# Side-chain replacements in a minibinder for a Giardia Hikeshi-like protein

The starting design is a 69-residue minibinder aimed at the Hikeshi-like domain-containing protein of Giardia intestinalis. Nothing here has been tested at the bench: structures and effects on binding are all computed.

Target sequence: MFGCVVCHLGYSDQFQQTAEGSYLLSFPNSFGLGNISVFTFAPASLTSCAVEVAVSADGFYEKIGYLTEYSPSITFVTGLERLNKAELPFSLCLTLVPLESVDQNLPYQPTDYELALLNQATTKMVDHFKRYLAPSVVAHGGQEYVSLKRVMMWKDTFLKESKALGTFWD

Starting design: SPIPEPFADHVPFTDEFLRFFRAALFLGLTPGKRRRAERLMDDYLAGPGAGVRPHVQRELRRVRRLVAQ

Modelled complex:
Amino acid sequence: MFGCVVCHLGYSDQFQQTAEGSYLLSFPNSFGLGNISVFTFAPASLTSCAVEVAVSADGFYEKIGYLTEYSPSITFVTGLERLNKAELPFSLCLTLVPLESVDQNLPYQPTDYELALLNQATTKMVDHFKRYLAPSVVAHGGQEYVSLKRVMMWKDTFLKESKALGTFWD
Amino acid sequence: SPIPEPFADHVPFTDEFLRFFRAALFLGLTPGKRRRAERLMDDYLAGPGAGVRPHVQRELRRVRRLVAQ
């Protein structure tokens, strides 16, 4: 028994069993979807197995991670909109696998979609970096310069502001 | 090209420098992305980054080494 919460869309538990140990929840597209949380209502039943969680669409399949007795939920973004695939129908695929076949020590690996979203955030950081440096840029002989000290100060200032505001890369 | 003495502690503020710094910020999420970022940073250090003063170059190489960790 599984549930799903999709930001901007709501709750669903309408997973369809497609085979023994395989379940599917389908969506018509991913326009405007936020974070997706997938979870089990019965984590105690996962003593000898885990639930492999994946996103599937036409020409696309991406393993997200696993639900286990001790990690009964996972939260992720599909990122299909960022990859110009938002119009495609997609499915959440849940597959029971033997627990001994799962490497419990492997960290969660971000999807290509999460990497695309991090690239957007990196672009915002570079824009902040440029705005921070702009008042200290000096021109000489047709070339612009910035002090290494100012560059390194940006890092410290950015980290402090991020922690204090809790709004950037937490 | 030599960096003028008043700018001995400076780096040219160019698109190449911004791409070097962007690569350093994007690091470490997948092996393919990491290798691409490392190549971009190495190209900068061998080209525009070689024209900065030695102590500035050492700090830019320190940033590059953070990628390898």

The binder's short strand pairs with the target's strand around Val146, flanked by binder Phe7 and Phe13. Its first helix lies across target Thr122, Val126, Phe129 and Trp154, while its third reaches Leu148 and Met152. Throughout, residues numbered above 100 are the target's, and the rest are the binder's.

Each design is compared with the working design, the best so far, and its replacements are kept only if it does better.

## Phe7 to Ala and Phe13 to Val

Loop residue Phe7 rests on Val138, His140 and Tyr145, while Phe13 contacts Leu133, Val137 and Glu144 through Val146. This design badly underperforms in silico. No reliable pose emerges, probably because the smaller side chains leave hydrophobic surface uncovered.

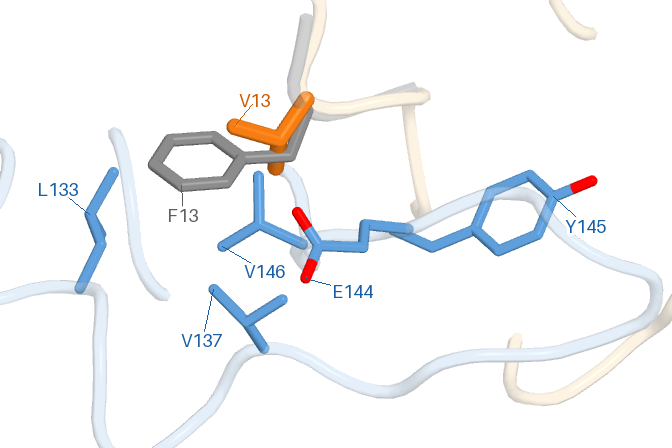
Phe13 to Val near Leu133, Val137 and Tyr145, overlaid on the earlier pose, with the old side chain gray, the new orange and target residues blue. In every panel, a dashed line is a polar contact in that particular model; a bond that most other predictions lack is treated as absent in the text.

## Phe17 to Arg and Arg22 to Ser

In the first helix, Phe17 touches Phe129 and Val151; Arg22 lies against Thr122 and Val126 and hydrogen-bonds to Thr123. The pair is expected to reduce affinity sharply. Its placement is uncertain, but charge among hydrophobic residues and the loss of arginine's reach are both plausible costs.

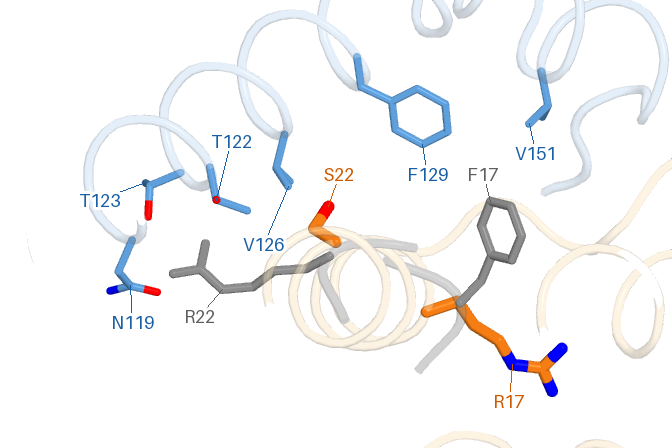
Phe17 to Arg and Arg22 to Ser on the earlier pose, with Thr123, Val126 and Phe129.

## Pro4 to Val, Phe26 to His and Glu59 to Lys

Pro4 meets His140, first-helix Phe26 meets Thr122, and third-helix Glu59 meets Leu148. The result is a poorer predicted binder. Without a dependable pose, the cause remains open.

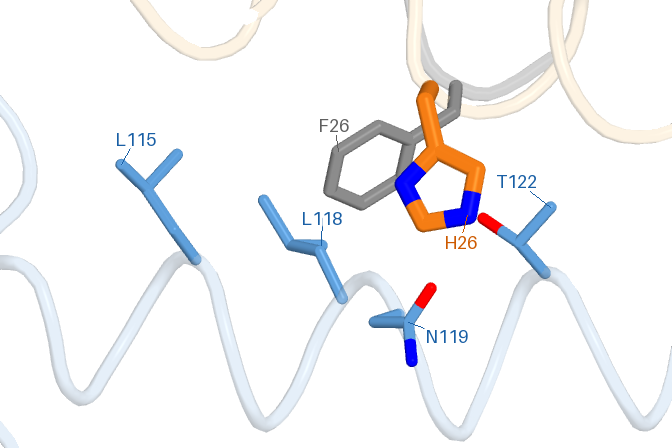
Phe26 to His on the earlier pose, near Leu118 and Thr122.

## Phe13 to Tyr and Phe21 to Met

Phe13 sits between Leu133 and the target strand, and first-helix Phe21 touches Phe129, Val151 and Trp154. This combination outperforms the start by a wide margin in silico and becomes the working design. Tyr13 keeps the old contacts, including a backbone hydrogen bond to Glu144. Met21 loses Trp154, while Leu25 gains Phe158. These shifts do not clearly explain the gain or credit either replacement.

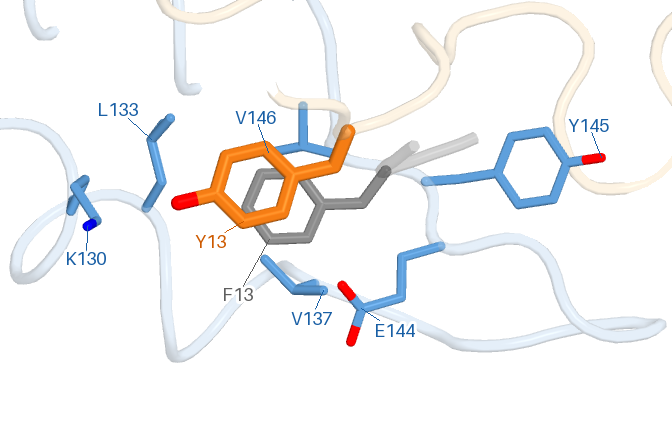
Phe13 to Tyr beside Leu133, Val137 and Glu144.

## Leu18 to Thr, Leu25 to Asn and Phe26 to Leu

Along the first helix, Leu18 touches Phe129, Leu25 touches Trp154 and Phe158, and Phe26 touches Thr122, Met125 and Phe158. Predicted affinity falls. Thr18 and Leu26 only graze the target, and Asn25 trades its aromatic partners for Met125, suggesting thinner hydrophobic packing.

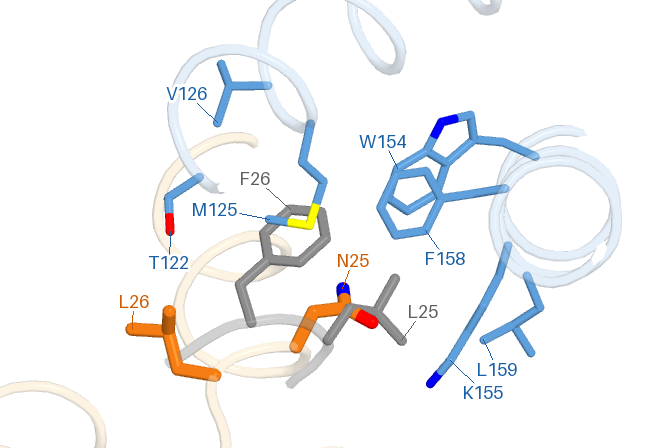
Leu25 to Asn and Phe26 to Leu near Met125, Trp154 and Phe158.

## Arg22 to Ala and Leu25 to Tyr

Arg22 covers Thr122 and Val126, and Leu25 leans on Trp154 and Phe158. The design underperforms in silico. Tyr25 keeps both partners and adds Lys155, but Ala22 reaches only Met125. The added contact may not repay the packing lost.

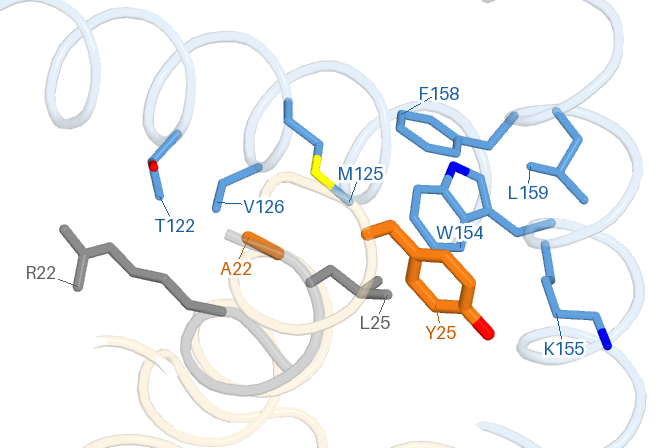
Arg22 to Ala and Leu25 to Tyr near Val126, Trp154 and Lys155.

## Asp9 to Tyr, Pro12 to Arg and Phe26 to Met

Asp9 hydrogen-bonds to Leu148 backbone to backbone, Pro12 rests on Tyr145, and Phe26 spans Thr122, Met125 and Phe158. This is a much poorer predicted binder, with no trustworthy pose. Losing proline's rigidity could loosen the strand, though any of the replacements may contribute.

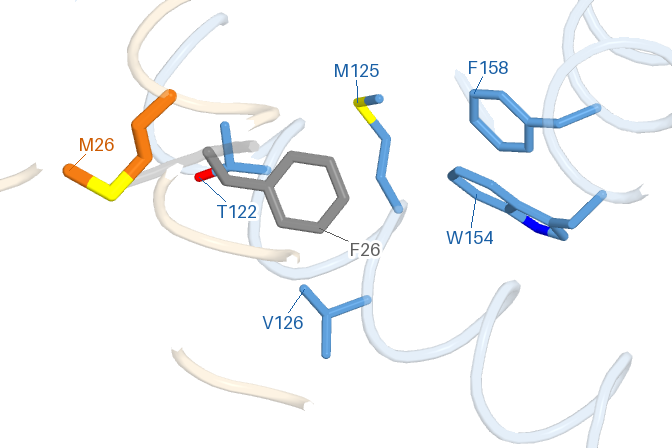
Phe26 to Met near Thr122, Met125 and Phe158.

## Phe7 to Arg, His10 to Arg and Leu18 to Phe

Phe7 covers Val138, His140 and Tyr145, strand residue His10 lies along Tyr145 through Ser147, and Leu18 meets Phe129. Expected affinity drops steeply. Arg10 still touches the strand and Phe18 adds Lys130 and Leu133, but Arg7 finds no stable partner. Ile3 and Pro4 also leave Tyr145, so a loosened N-terminal loop is a likely cost.

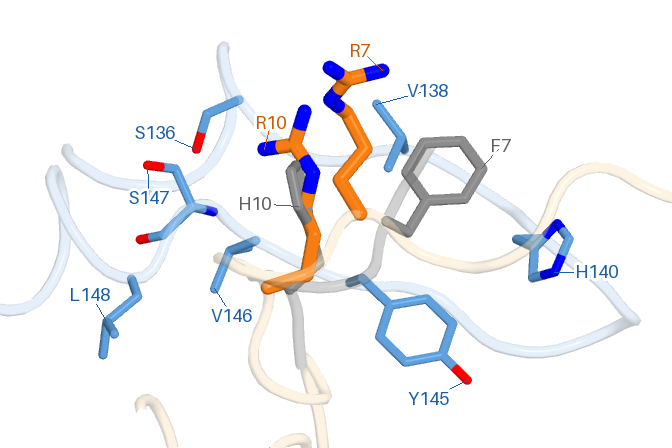
Phe7 to Arg and His10 to Arg near Val138, His140 and Tyr145.

## Val11 to Met, Thr14 to Gln and Arg36 to Leu

Val11 pairs with Val146 and touches Leu148, loop residue Thr14 brushes Gln143, and second-helix Arg36 has no lasting target contact. These replacements are expected to reduce affinity. Met11 keeps valine's contacts and Gln14 hydrogen-bonds to Gln143, but the binder shifts. Met21 loses Val151 and Leu25 loses Phe158, perhaps outweighing the new bond.

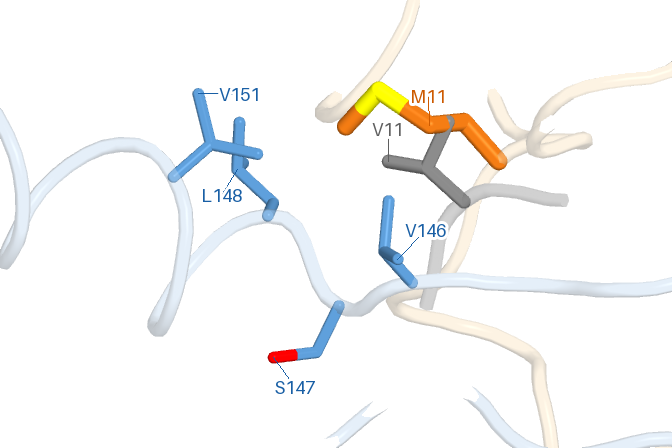
Val11 to Met beside Val146 and Leu148.

## Tyr13 to Arg

Tyr13 contacts Leu133, Val137 and Glu144 through Val146. The replacement severely underperforms in silico. Arg13 keeps the backbone bond and forms a salt bridge with Glu144, but abandons Leu133, Val137 and Tyr145 as the pose moves. An ion pair apparently cannot substitute for the ring's packing.

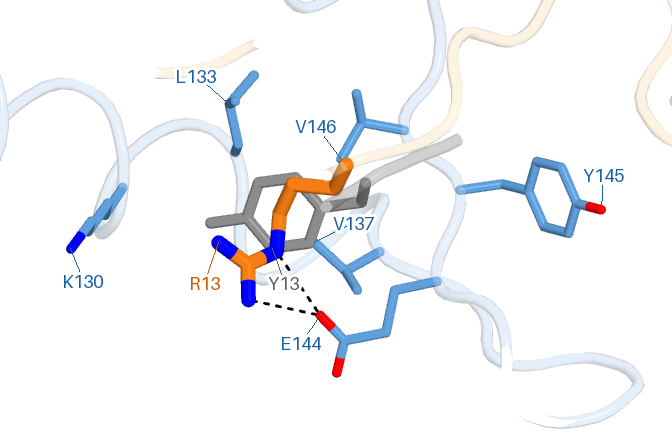
Tyr13 to Arg near Leu133, Val137 and Glu144.

## Val11 to Ile, Tyr13 to Phe and Arg22 to Lys

Val11 touches Leu148, Tyr13 sits against Leu133 and the strand, and Arg22 covers Thr122 and Val126. Together the replacements give a poorer predicted binder. Each keeps its partners, although contacts elsewhere fade, including Leu25 with Phe158. Tyrosine's hydroxyl may matter, but this design does not isolate it.

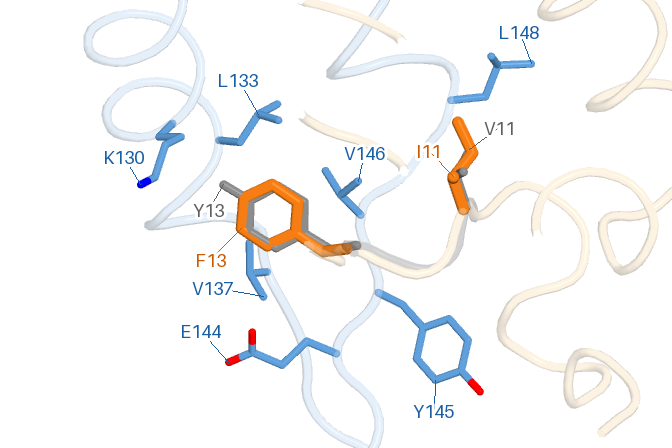
Val11 to Ile and Tyr13 to Phe near Leu133, Val146 and Leu148.

## Phe17 to Trp

Phe17 lies against Phe129 and Val151. Tryptophan here is expected to reduce affinity. It additionally reaches Leu133 and Val146, yet Val11, Pro12 and Met21 each lose a partner. The larger ring probably crowds its neighbors.

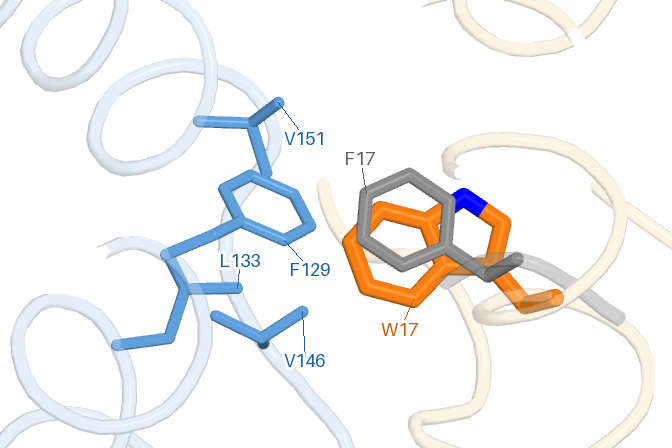
Phe17 to Trp among Phe129, Leu133, Val146 and Val151.

## Val11 to Phe, Tyr13 to Phe and Leu25 to Phe

Val11 meets Leu148, Tyr13 reaches Leu133 and Val137, and Leu25 meets Trp154 and Phe158. The design is a far poorer predicted binder. Phe11 reaches Val151, which Phe17 and Met21 both lose, suggesting competition for space. Phe13 also loses Leu133, and Phe25 exchanges Phe158 for Met125.

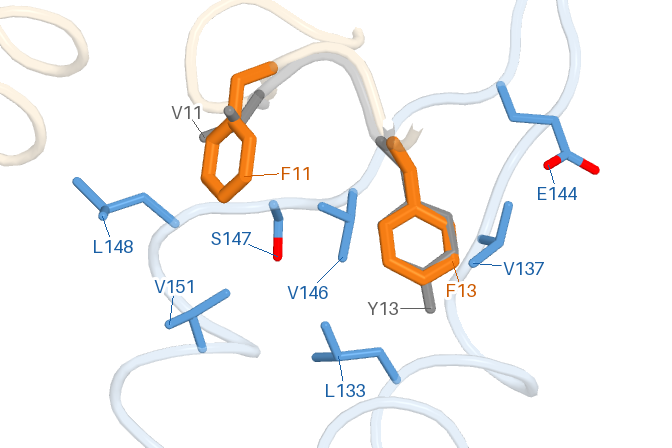
Val11 to Phe and Tyr13 to Phe near Val137, Leu148 and Val151.

## Phe7 to Ser

Phe7 rests on Val138, His140 and Tyr145. This replacement alone is expected to reduce affinity greatly. Ser7 makes no lasting contact, and Glu5 and Pro6 take over from Ile3 and Pro4 on the target. The ring seems to anchor the loop, consistent with the alanine and arginine designs.

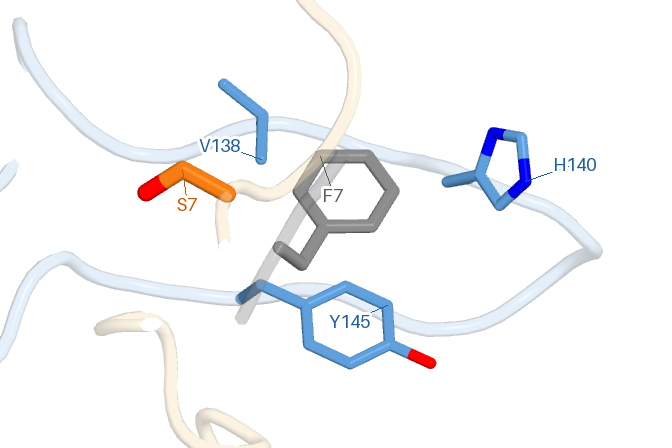
Phe7 to Ser beside Val138, His140 and Tyr145.

## Glu59 to Gly

Glu59 leans on Leu148 from the third helix. The design underperforms in silico. Gly59 only skims Leu148 and Met152, and the pose shifts. Glycine removes side-chain packing and may also weaken the helix.

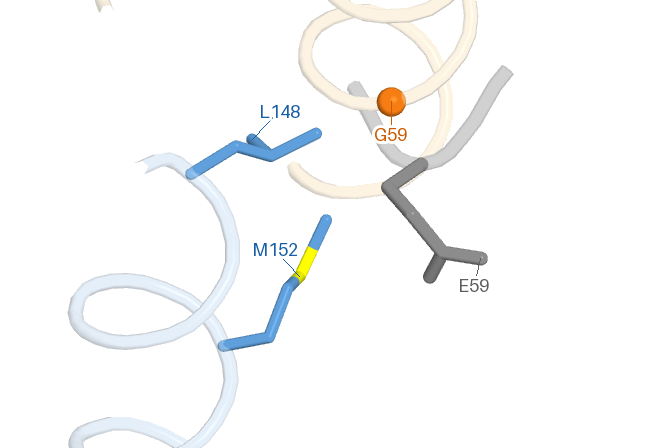
Glu59 to Gly near Leu148 and Met152.

## Leu45 to Phe, Val56 to Ile and Leu66 to Glu

Second-helix Leu45 has no steady target partner; in the third helix, Val56 touches Leu148 and Leu66 touches Leu159. This set is expected to enhance affinity and becomes the working design. Phe45 stays off the target, Ile56 keeps Leu148, and Glu66 forms a salt bridge with Lys155 despite the nearby negative Asp156. The pose shifts, letting Arg22 hydrogen-bond to Thr123. The new polar contacts may help, but no replacement is isolated.

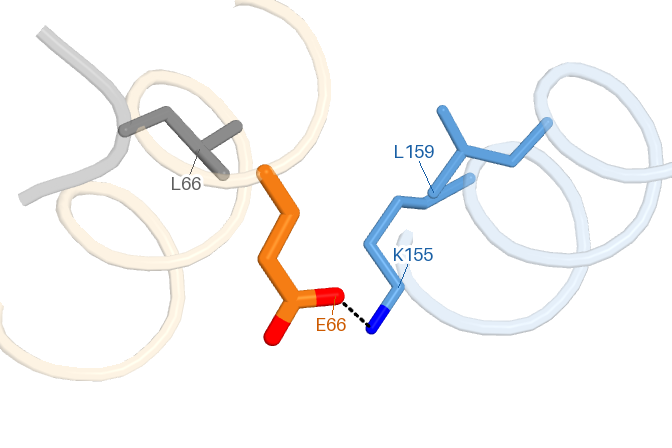
Leu66 to Glu near Lys155 and Leu159, with the old binder overlaid on the new pose.

## Met21 to Phe

Met21 now touches only Phe129. Restoring phenylalanine gives a better predicted binder, which becomes the working design. The ring contacts both Phe129 and Trp154, probably filling this aromatic site more fully. That hints that Tyr13 drove the earlier paired gain, although the surroundings have since changed.

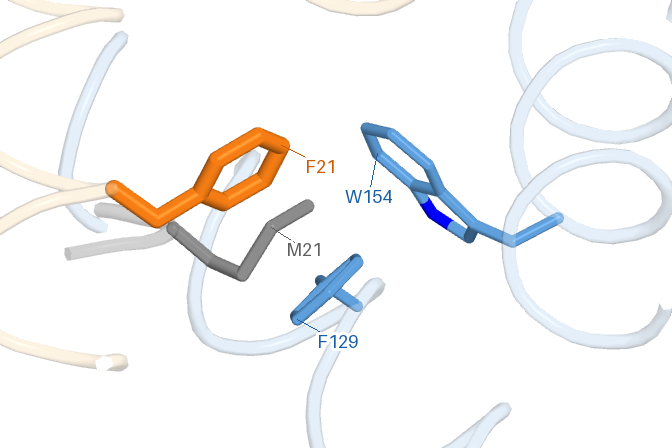
Met21 to Phe beside Phe129 and Trp154.

## Arg22 to Tyr

Arg22 now hydrogen-bonds to Asn119 and Thr123 while lying across Thr122 and Val126. The replacement underperforms heavily in silico. Tyr22 retains only Thr122, the binder moves, and Phe21 loses Trp154. A rigid ring seems unable to reproduce arginine's flexible reach and hydrogen bonding.

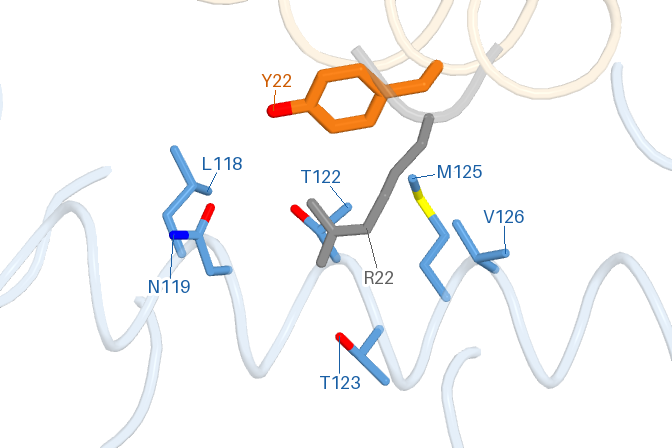
Arg22 to Tyr near Asn119, Thr122, Thr123 and Val126.

## What this target wants from a binder

The best design carries Phe13 to Tyr, Leu45 to Phe, Val56 to Ile and Leu66 to Glu, with Phe21 restored. It is a far better predicted binder than the start, with a confidently modelled interface.

Final design: SPIPEPFADHVPYTDEFLRFFRAALFLGLTPGKRRRAERLMDDYFAGPGAGVRPHIQRELRRVRREVAQ

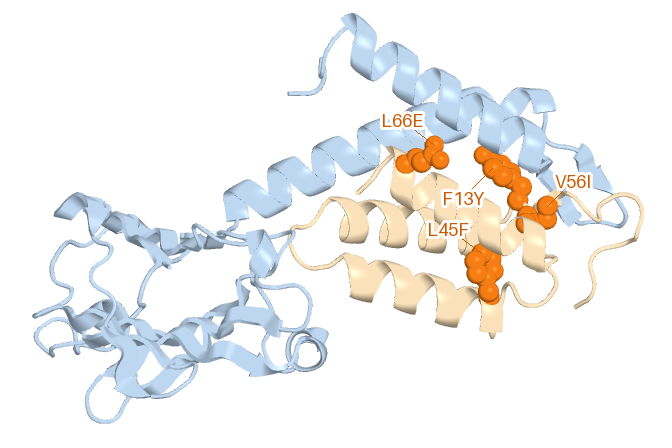
The final complex, with the target pale blue, the binder pale orange and side chains differing from the start as orange spheres.

The predictions favor a binder strand paired with the target's Glu144 to Leu148 backbone and flanked by rings: Phe7 on Val138, His140 and Tyr145, and Tyr13 on Leu133 and Val137. In the first helix, they favor Phe17 on Phe129, Phe21 on Phe129 and Trp154, and Arg22 bonding to Asn119 and Thr123. In the third, they favor keeping Glu59 against Leu148.

Support is less direct for compact Val11, hydrophobic Leu18, Leu25 and Phe26, and the trio of Phe45, Ile56 and Lys155-paired Glu66, since these positions changed only in combination.

The predictions disfavor small or charged substitutes for the rings at binder positions 7 and 13, extra bulk at 17 and probably 11, tyrosine at 22 and glycine at 59. A new contact tends not to pay when existing packing is lost to make it.